The target was an anti-sigma factor antagonist from Eubacteriales, or possibly one domain of it. The site was a mainly helical surface with neighbouring strand and loop residues, where hydrophobic side chains lay among charged ones.

Target sequence: MENNTTISIAKDFTVDEVAVFRLEINKLIEKGQRNFTFDFSKCDFIDSTGLGALVAIYKKCVEKSGTIKLKALKPEVEKLFKLTRLDKVFEINP

The binder was a nanobody (VHH) with this starting sequence: EVQLVESGGGLVQPGGSLRLSCAASGFTSSSDYDGWFRQAPGQEREFVAAITESADYADYSDSAEGRFTISRDNAKNTVYLQMNSLKPEDTGVYFCARVQGIGDNSYRAVWGQGTQVTVSS

Predicted starting complex, target first:
């Protein structure tokens, strides 16, 4: 419905975390969840594999008319989003 | 000793098919997830596909969707990647990984050694 699901992003969000993340979020989408907030407050590092996972989930969520919001990006992570121009794709909140 | 062994790689022409296998041994507990990743020279490892331990759900990268199928045979403790319609950009070393949760959104991955897939005319 309109309920928002908040998922905490791990301290390091790289190849080790990507498979789990993709599977878990896709299961929630199949169960009807449509609105997600990803909380980056604990996330110190994300690489291109992690960014790719977020983009893939974004695409699937938008196909289902859902929303994705990111929040609490640390400065180093926010710099990476700006460098890759993903700050133009995702809604990023404090 | 826990171990993952990939096999099935090789040289194929564009449009060809390969089936990769990942045999697991030495694990004393069930996995949460198994996945396939690939790495071209000079690149980071790229997600290809993942499957739950029960095989009730699978996910694919955009480049793999529609061409690759991940599956598992729990009696043989083996995970497969069927790759069809192969393209030169699929060239790389393919690694399987077994991932298990250790609490608090933390995970441990065991990696195989990789198997080379080369798609070239």
């Amino acid at each position: 419905m309109e309920n928002n699901t908040t998922i905490s992003i791990a301290k390091d969000f790289t190849v080790d975390e990507v498979a789990v993340f993709r599977l878990e979020i896709n299961k929630l989408i199949e169960k009807g969840q449509r609105n997600f907030t990803f909380d980056f407050s604990k996330c110190d590092f994300i690489d291109s594999t992690g960014l790719g996972a977020l983009v893939a989930i974004y695409k699937k969520c938008v196909e289902k008319s859902g929303t994705i919001k990111l929040k609490a990006l640390k400065p180093e992570v926010e710099k990476l989003f700006k460098l890759t121009r993903l700050d133009k794709v995702f809604e990023i909140n404090p | 000793e826990v171990q993952l062994v990939e096999s099935g790689g090789g040289l194929v022409q564009p449009g060809g098919s390969l089936r990769l296998s990942c045999a697991a041994s030495g694990f004393t507990s069930s996995s949460d997830y198994d996945g396939w990743f690939r790495q071209a020279p000079g690149q980071e490892r790229e997600f290809v596909a993942a499957i739950t331990e029960s095989a009730d759900y699978a996910d694919y990268s955009d480049s793999a969707e529609g061409r690759f199928t991940i599956s598992r045979d729990n009696a043989k403790n083996t995970v497969y990647l069927q790759m069809n319609s192969l393209k030169p950009e699929d060239t790389g070393v393919y690694f399987c990984a077994r991932v298990q949760g250790i609490g608090d959104n933390s995970y441990r991955a065991v990696w195989g050694q990789g198997t080379q897939v080369t798609v070239s005319s």

All structures were modelled, and every effect on binding was computed from them rather than measured. Each mutant was made from and compared with the baseline, the best design up to that point. Numbering runs sequentially along each chain, not by an antibody scheme, and residues belong to the binder unless assigned to the target.

## Mutant 1: Y33I and Y107W

In CDR1, Y33 lay against target V20 and L23 and hydrogen-bonded to target E24, while Y107 in CDR3 also rested on target V20. Together, Y33I and Y107W were predicted to be highly damaging. The mutant could not be placed reliably on the target. Isoleucine cannot supply the hydrogen bond and tryptophan needs more room, so either mutation could have been responsible.

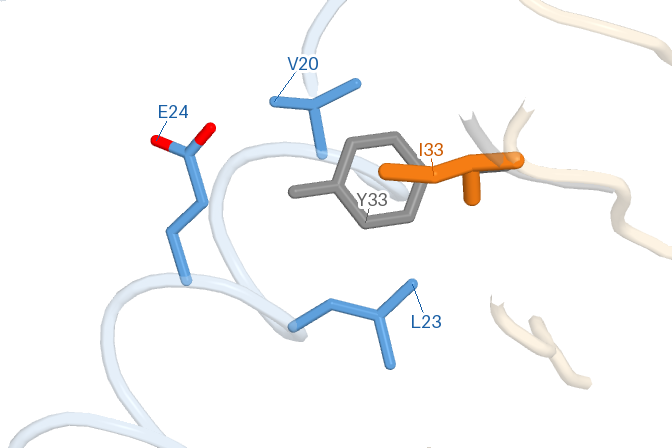
Y33I overlaid on the baseline pose, with the old side chain in gray, the new one in orange and target V20, L23 and E24 in blue. Here and below, any dashes link polar atoms that lie close in one sampled model; the text goes by what most predictions agree on, which may be fewer bonds.

## Mutant 2: D59Y

D59Y replaced a CDR2 aspartate that formed a salt bridge with target R22 and a hydrogen bond with target N26. This mutant was predicted to bind far more weakly. Its binding geometry was uncertain, but a bulky neutral ring was probably a poor substitute for a compact carboxylate that complemented both the arginine and the amide.

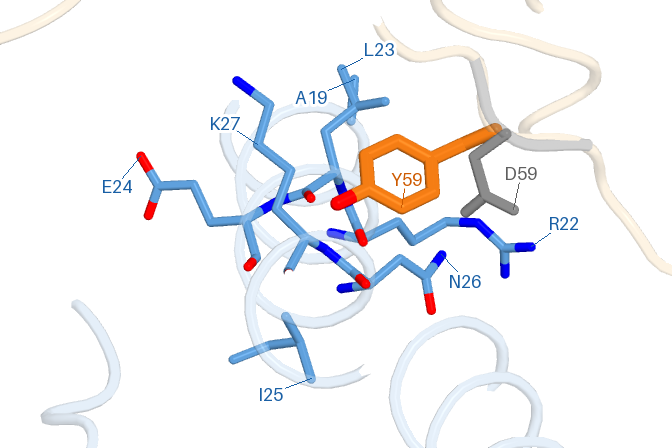
D59Y superimposed on the baseline pose near target R22, L23 and N26.

## Mutant 3: Y33M and A58L

Y33M exchanged the ring beside target V20, L23 and E24 for a flexible chain, and A58L enlarged a CDR2 residue that only grazed target L23. The predicted effect was negative. No dependable model of the complex emerged. Loss of the tyrosine's hydrogen bond was a plausible cause, although the leucine's contribution could not be separated.

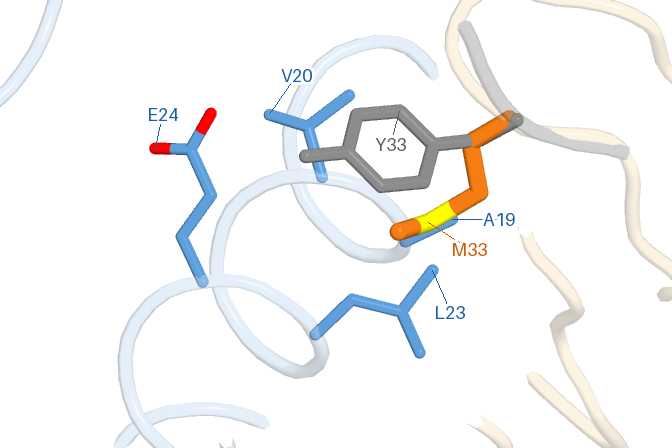
Y33M laid onto the baseline pose beside target V20, L23 and E24.

## Mutant 4: Y57F and Q100G

Y57F removed the hydroxyl from a CDR2 ring lying across target L23, N26, K27 and E30. It came with Q100G, at a CDR3 position without a consistent partner. The mutant was predicted to bind worse. Its contacts could not be established. Glycine may have loosened the loop, but the pairing left the cause open.

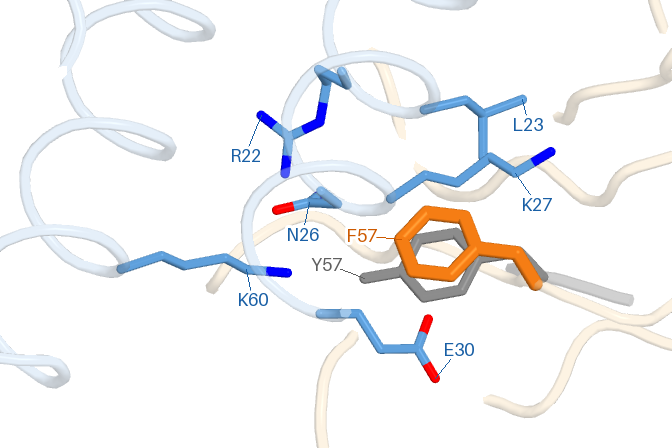
Y57F among target L23, N26, K27 and E30.

## Mutant 5: D59T and Y107L

D59T removed the carboxylate that engaged target R22 and N26, and Y107L removed the ring against target V20. The pair was predicted to diminish binding sharply. No trustworthy pose was obtained. As with D59Y, loss of the charge facing the arginine was a likely cost, to which the leucine may have added.

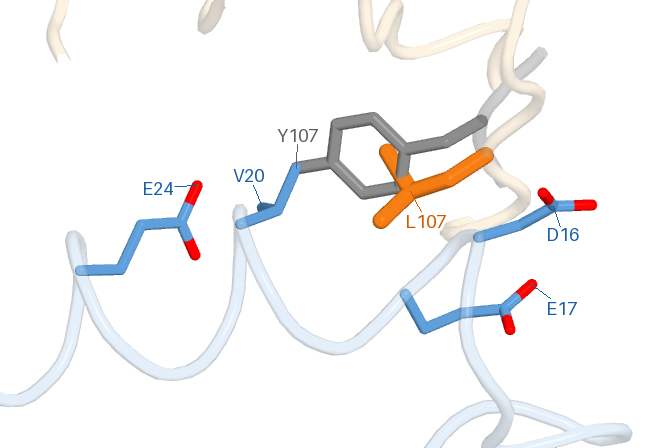
Y107L overlaid on the baseline pose near target D16, E17 and V20.

## Mutant 6: T52D

T52D introduced a negative charge at a CDR2 position in light contact with target L23 and K27. It was predicted to be tolerated, with essentially unchanged binding, and was not carried forward. D52 formed a salt bridge with target K27, but Y57 lost contact with target L23 and N26. The new ion pair and the lost packing may have cancelled out.

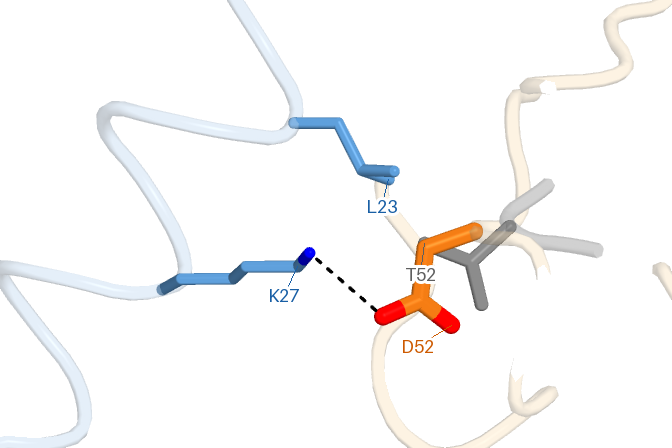
T52D beside target L23 and K27.

## Mutant 7: A50F and V99M

A50 in CDR2 sat against target A19 and L23, and V99 in CDR3 just reached target D16 and V20. Enlarging both, through A50F and V99M, had a strongly negative predicted effect. The mutant had no well-defined pose. Where a methyl group already met the helix, a phenyl ring may not have fitted, though the methionine could also have contributed.

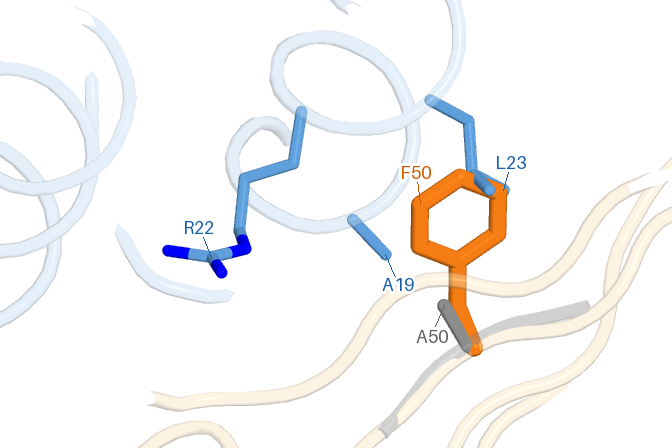
A50F laid onto the baseline pose with target A19, R22 and L23.

## Mutant 8: Y33F

Y33F kept the ring that met target V20 and L23 and deleted only the hydroxyl, the hydrogen-bond donor to target E24. The mutant was predicted to bind much worse. Although its contacts were unresolved, so small a change pointed to the hydroxyl itself as important. This agreed with the results for isoleucine and methionine, which also lacked it.

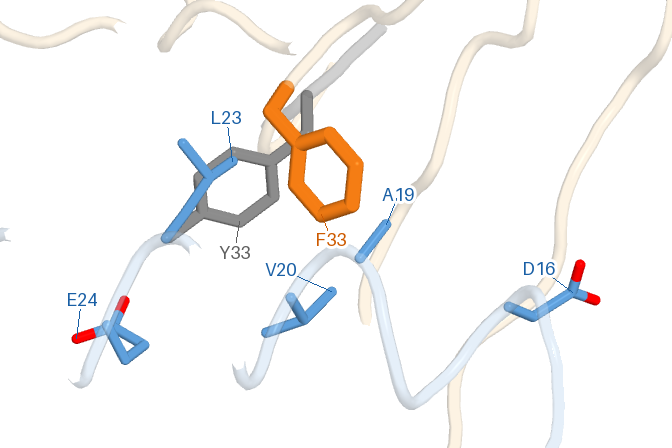
Y33F with target V20, L23 and E24.

## Mutant 9: Y57F and V99L

Y57F again altered the ring over target L23, N26, K27 and E30, now alongside V99L, which lengthened the side chain that skimmed target D16 and V20. This mutant was predicted to bind far more tightly and became the baseline.

F57 kept the tyrosine's partners, L99 settled against target D16 and V20, and D56 gained a salt bridge with target K27. Framework residues E44 and R45 lost hydrogen bonds to target S48 and T49, respectively, while E44 also escaped the like charge of target D47. Leucine's longer reach plausibly filled a gap, but neither mutation was tested alone.

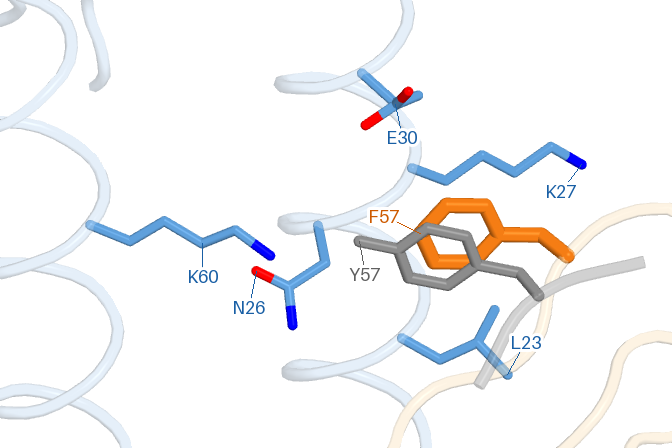
Y57F beside target L23, N26, K27 and E30.

## Mutant 10: T52D and N105G

T52, now resting on target L23, was changed by T52D, while N105G removed a CDR3 amide that hydrogen-bonded to the backbone of target S8. The combination was predicted to be severely damaging. D52 paired with target K27 as D56 lost that bridge, G105 merely brushed target A10, and Y107 lost a backbone hydrogen bond to target E17. The earlier tolerance of T52D cast suspicion on N105G, although that result came from a different baseline.

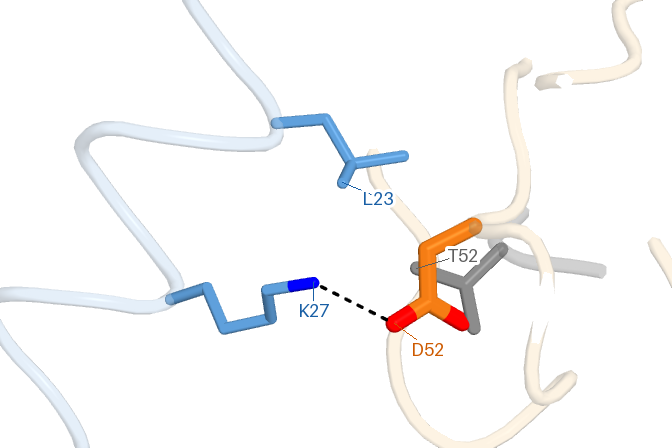
T52D with target L23 and K27.

## Mutant 11: D56Q

D56Q neutralized the CDR2 residue that formed the salt bridge with target K27. It was predicted to diminish binding greatly. Q56 found no lasting partner, and F57 lost contact with target L23 and N26. In this baseline, the ion pair may have helped to seat the neighbouring ring as well as attracting the lysine.

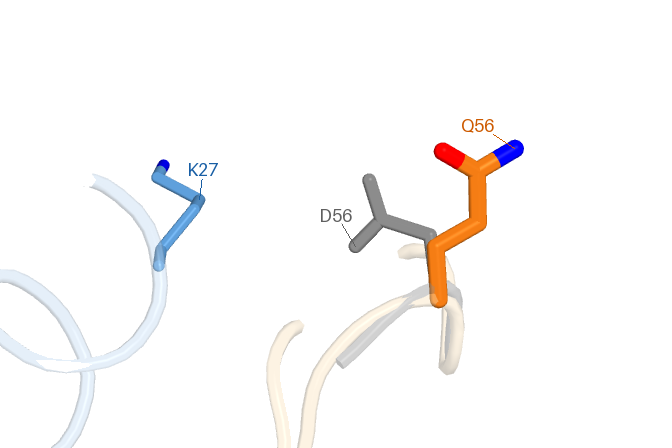
D56Q near target K27.

## Mutant 12: E53Y

E53Y put an aromatic ring in place of a CDR2 glutamate that had no persistent contact with the target. The mutant was predicted to bind better and became the baseline. Y53 made no regular contact either, and framework F37 lost its contact with target A19, so the contacts did not explain the gain.

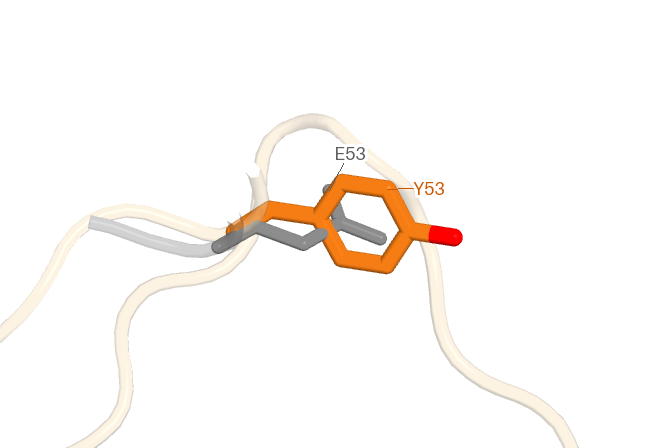
E53Y, with no target residue close enough to be drawn.

## Mutant 13: F57V

F57V substituted a short, branched side chain for the ring spanning target L23, N26, K27 and E30. The predicted effect was strongly negative. V57 reached only target N26 and K27. Among other shifts, D56 lost its salt bridge and Y33 its packing against target E24. Valine was probably too small to cover this stretch of helix, and new contacts from E44 and A50 apparently did not compensate.

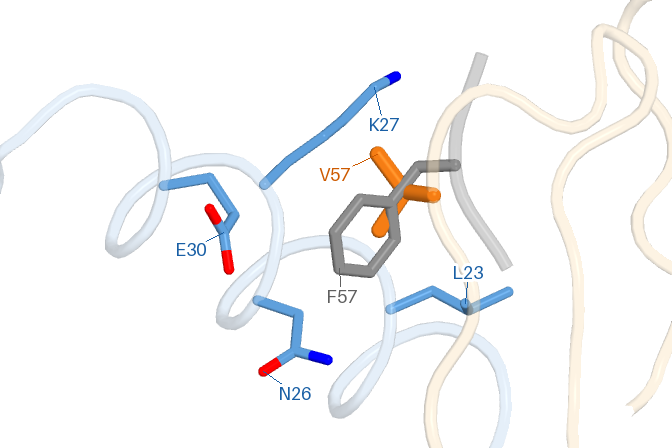
F57V with target L23, N26, K27 and E30.

## Mutant 14: L99Y and Y107M

L99Y and Y107M changed CDR3 residues that both lay against target D16 and V20, with Y107 also touching target E17 and making a backbone hydrogen bond to it. The mutant was predicted to bind more weakly. Y99 added target A19 to its partners, but M107 kept only target V20. The D56 salt bridge disappeared, and E44 regained its hydrogen bond to target S48 while nearing the like charge of target D47. The losses probably outweighed the added packing.

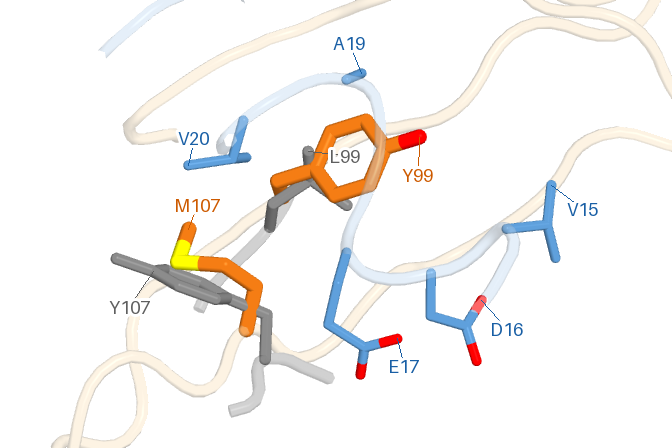
L99Y and Y107M near target D16, E17, A19 and V20.

## Mutant 15: F57T

F57T placed a small polar residue where the ring had covered target L23, N26, K27 and E30. This mutant was predicted to bind far worse. T57 retained only target L23 and K27, and D56 again lost its salt bridge. The similar results for valine and threonine, which are alike in shape, suggested that lost surface mattered more than polarity.

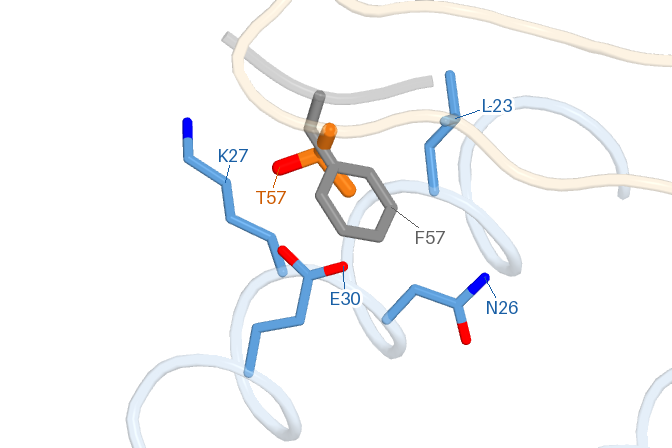
F57T beside target L23, N26, K27 and E30.

## Mutant 16: A50F and D56T

A50F enlarged a residue now only in glancing contact with target L23, and D56T removed the charge paired with target K27. The mutations were predicted to be very damaging. The complex could not be modelled with confidence. Crowding at position 50 and loss of the salt bridge both fitted earlier results, and their effects could not be told apart.

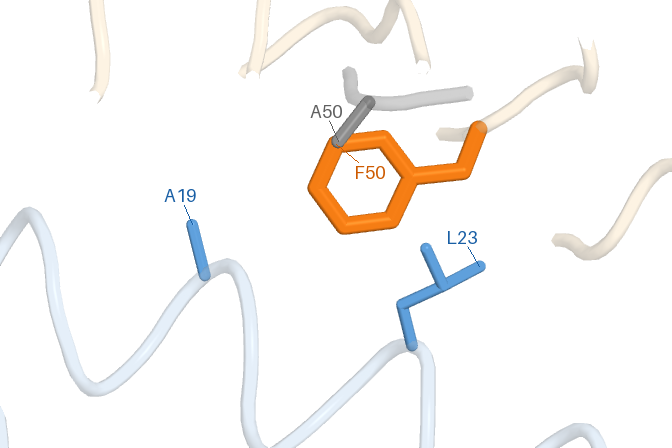
A50F near target A19 and L23.

## Mutant 17: G101P and I102R

G101P and I102R changed adjacent CDR3 residues, neither in sustained contact with the target. The pair was predicted to boost binding, and both were carried into the baseline. The new residues also stayed off the target. Elsewhere, F37 regained target A19, E44 hydrogen-bonded to target S48, and A109 replaced L99 and Y107 against target D16. Proline may have stiffened the loop, or arginine may have suited the acidic surface at a distance, but neither effect was isolated.

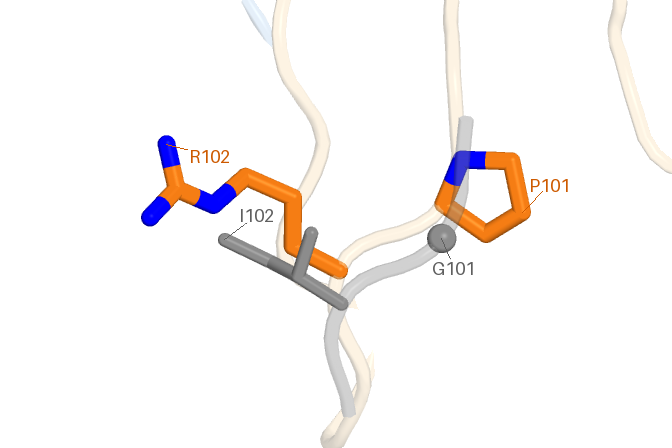
G101P and I102R, with no target residue near enough to be shown.

## Mutant 18: S106Y

S106Y enlarged a CDR3 serine that lightly touched target A10, K11 and E17. The predicted effect was negative. Y106 lay against target A10, D12 and E17, and nothing was lost elsewhere, so the contacts offered no clear explanation. Shielding the target's carboxylates from water may have cost more than the packing returned.

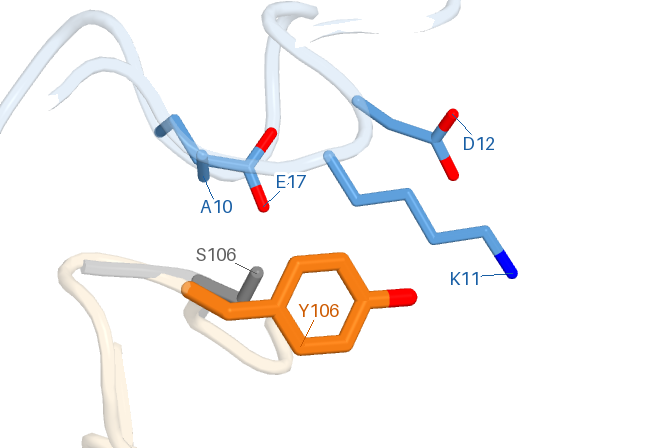
S106Y among target A10, K11, D12 and E17.

## Mutant 19: F57Y and Y107V

F57Y returned the hydroxyl to the ring over target L23, N26, K27 and E30. Y107V shortened a residue that touched target V20 and made a backbone hydrogen bond to target E17. The mutant was predicted to bind much more weakly.

Both positions kept their contacts, and V107 added packing against target D16 and E17. However, D104 lost a salt bridge with target K42, A109 left target D16, and E44 lost its hydrogen bond to target S48. A rearranged CDR3 was one possible cause, though the hydroxyl could also have carried a cost.

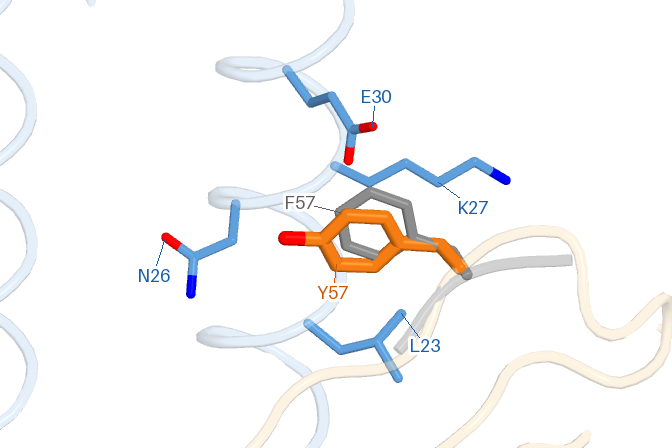
F57Y with target L23, N26, K27 and E30.

## What the predictions favored

The best design overall was mutant 17, which carried E53Y, Y57F, V99L, G101P and I102R and was predicted to bind far better than the starting nanobody.

Final sequence: EVQLVESGGGLVQPGGSLRLSCAASGFTSSSDYDGWFRQAPGQEREFVAAITYSADFADYSDSAEGRFTISRDNAKNTVYLQMNSLKPEDTGVYFCARLQPRGDNSYRAVWGQGTQVTVSS

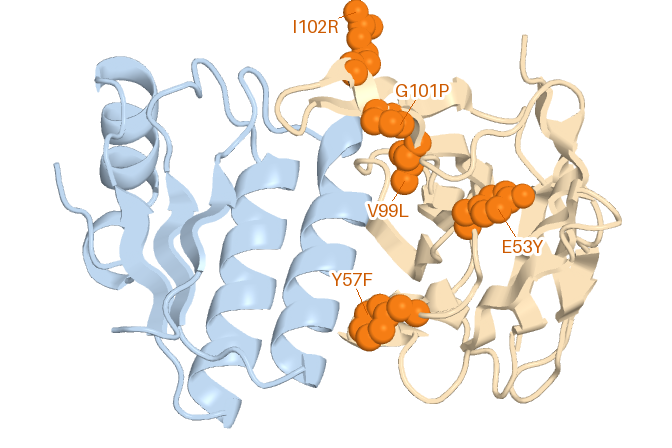
The final complex, with the target in pale blue, the binder in pale orange and the side chains that differ from the start as orange spheres.

The predictions favored a binder that covered the hydrophobic helical face of target V15, A19, V20 and L23 while satisfying the polar residues along its edges. Single mutations gave the clearest support to a tyrosine at 33 for target E24, an aspartate at 59 for target R22 and N26, and a broad aromatic ring at 57. Aspartate at 56 was also favored, although its bridge to target K27 was not among the final model's contacts.

Phenylalanine at 57 and leucine at 99 were favored as a pair. Framework F37, F47 and W111 completed the hydrophobic cover, while D104, N105 and Y107 tied CDR3 to target K42, S8 and E17, respectively. Away from direct contact, the predictions preferred tyrosine at 53 and the combination of proline at 101 with arginine at 102.

They argued against removing the hydroxyl at 33, neutralizing 56 or 59, shrinking 57, or placing tyrosine at 106. On the weaker evidence of paired mutations, they also favored keeping position 50 small and leaving N105 and Y107 in place.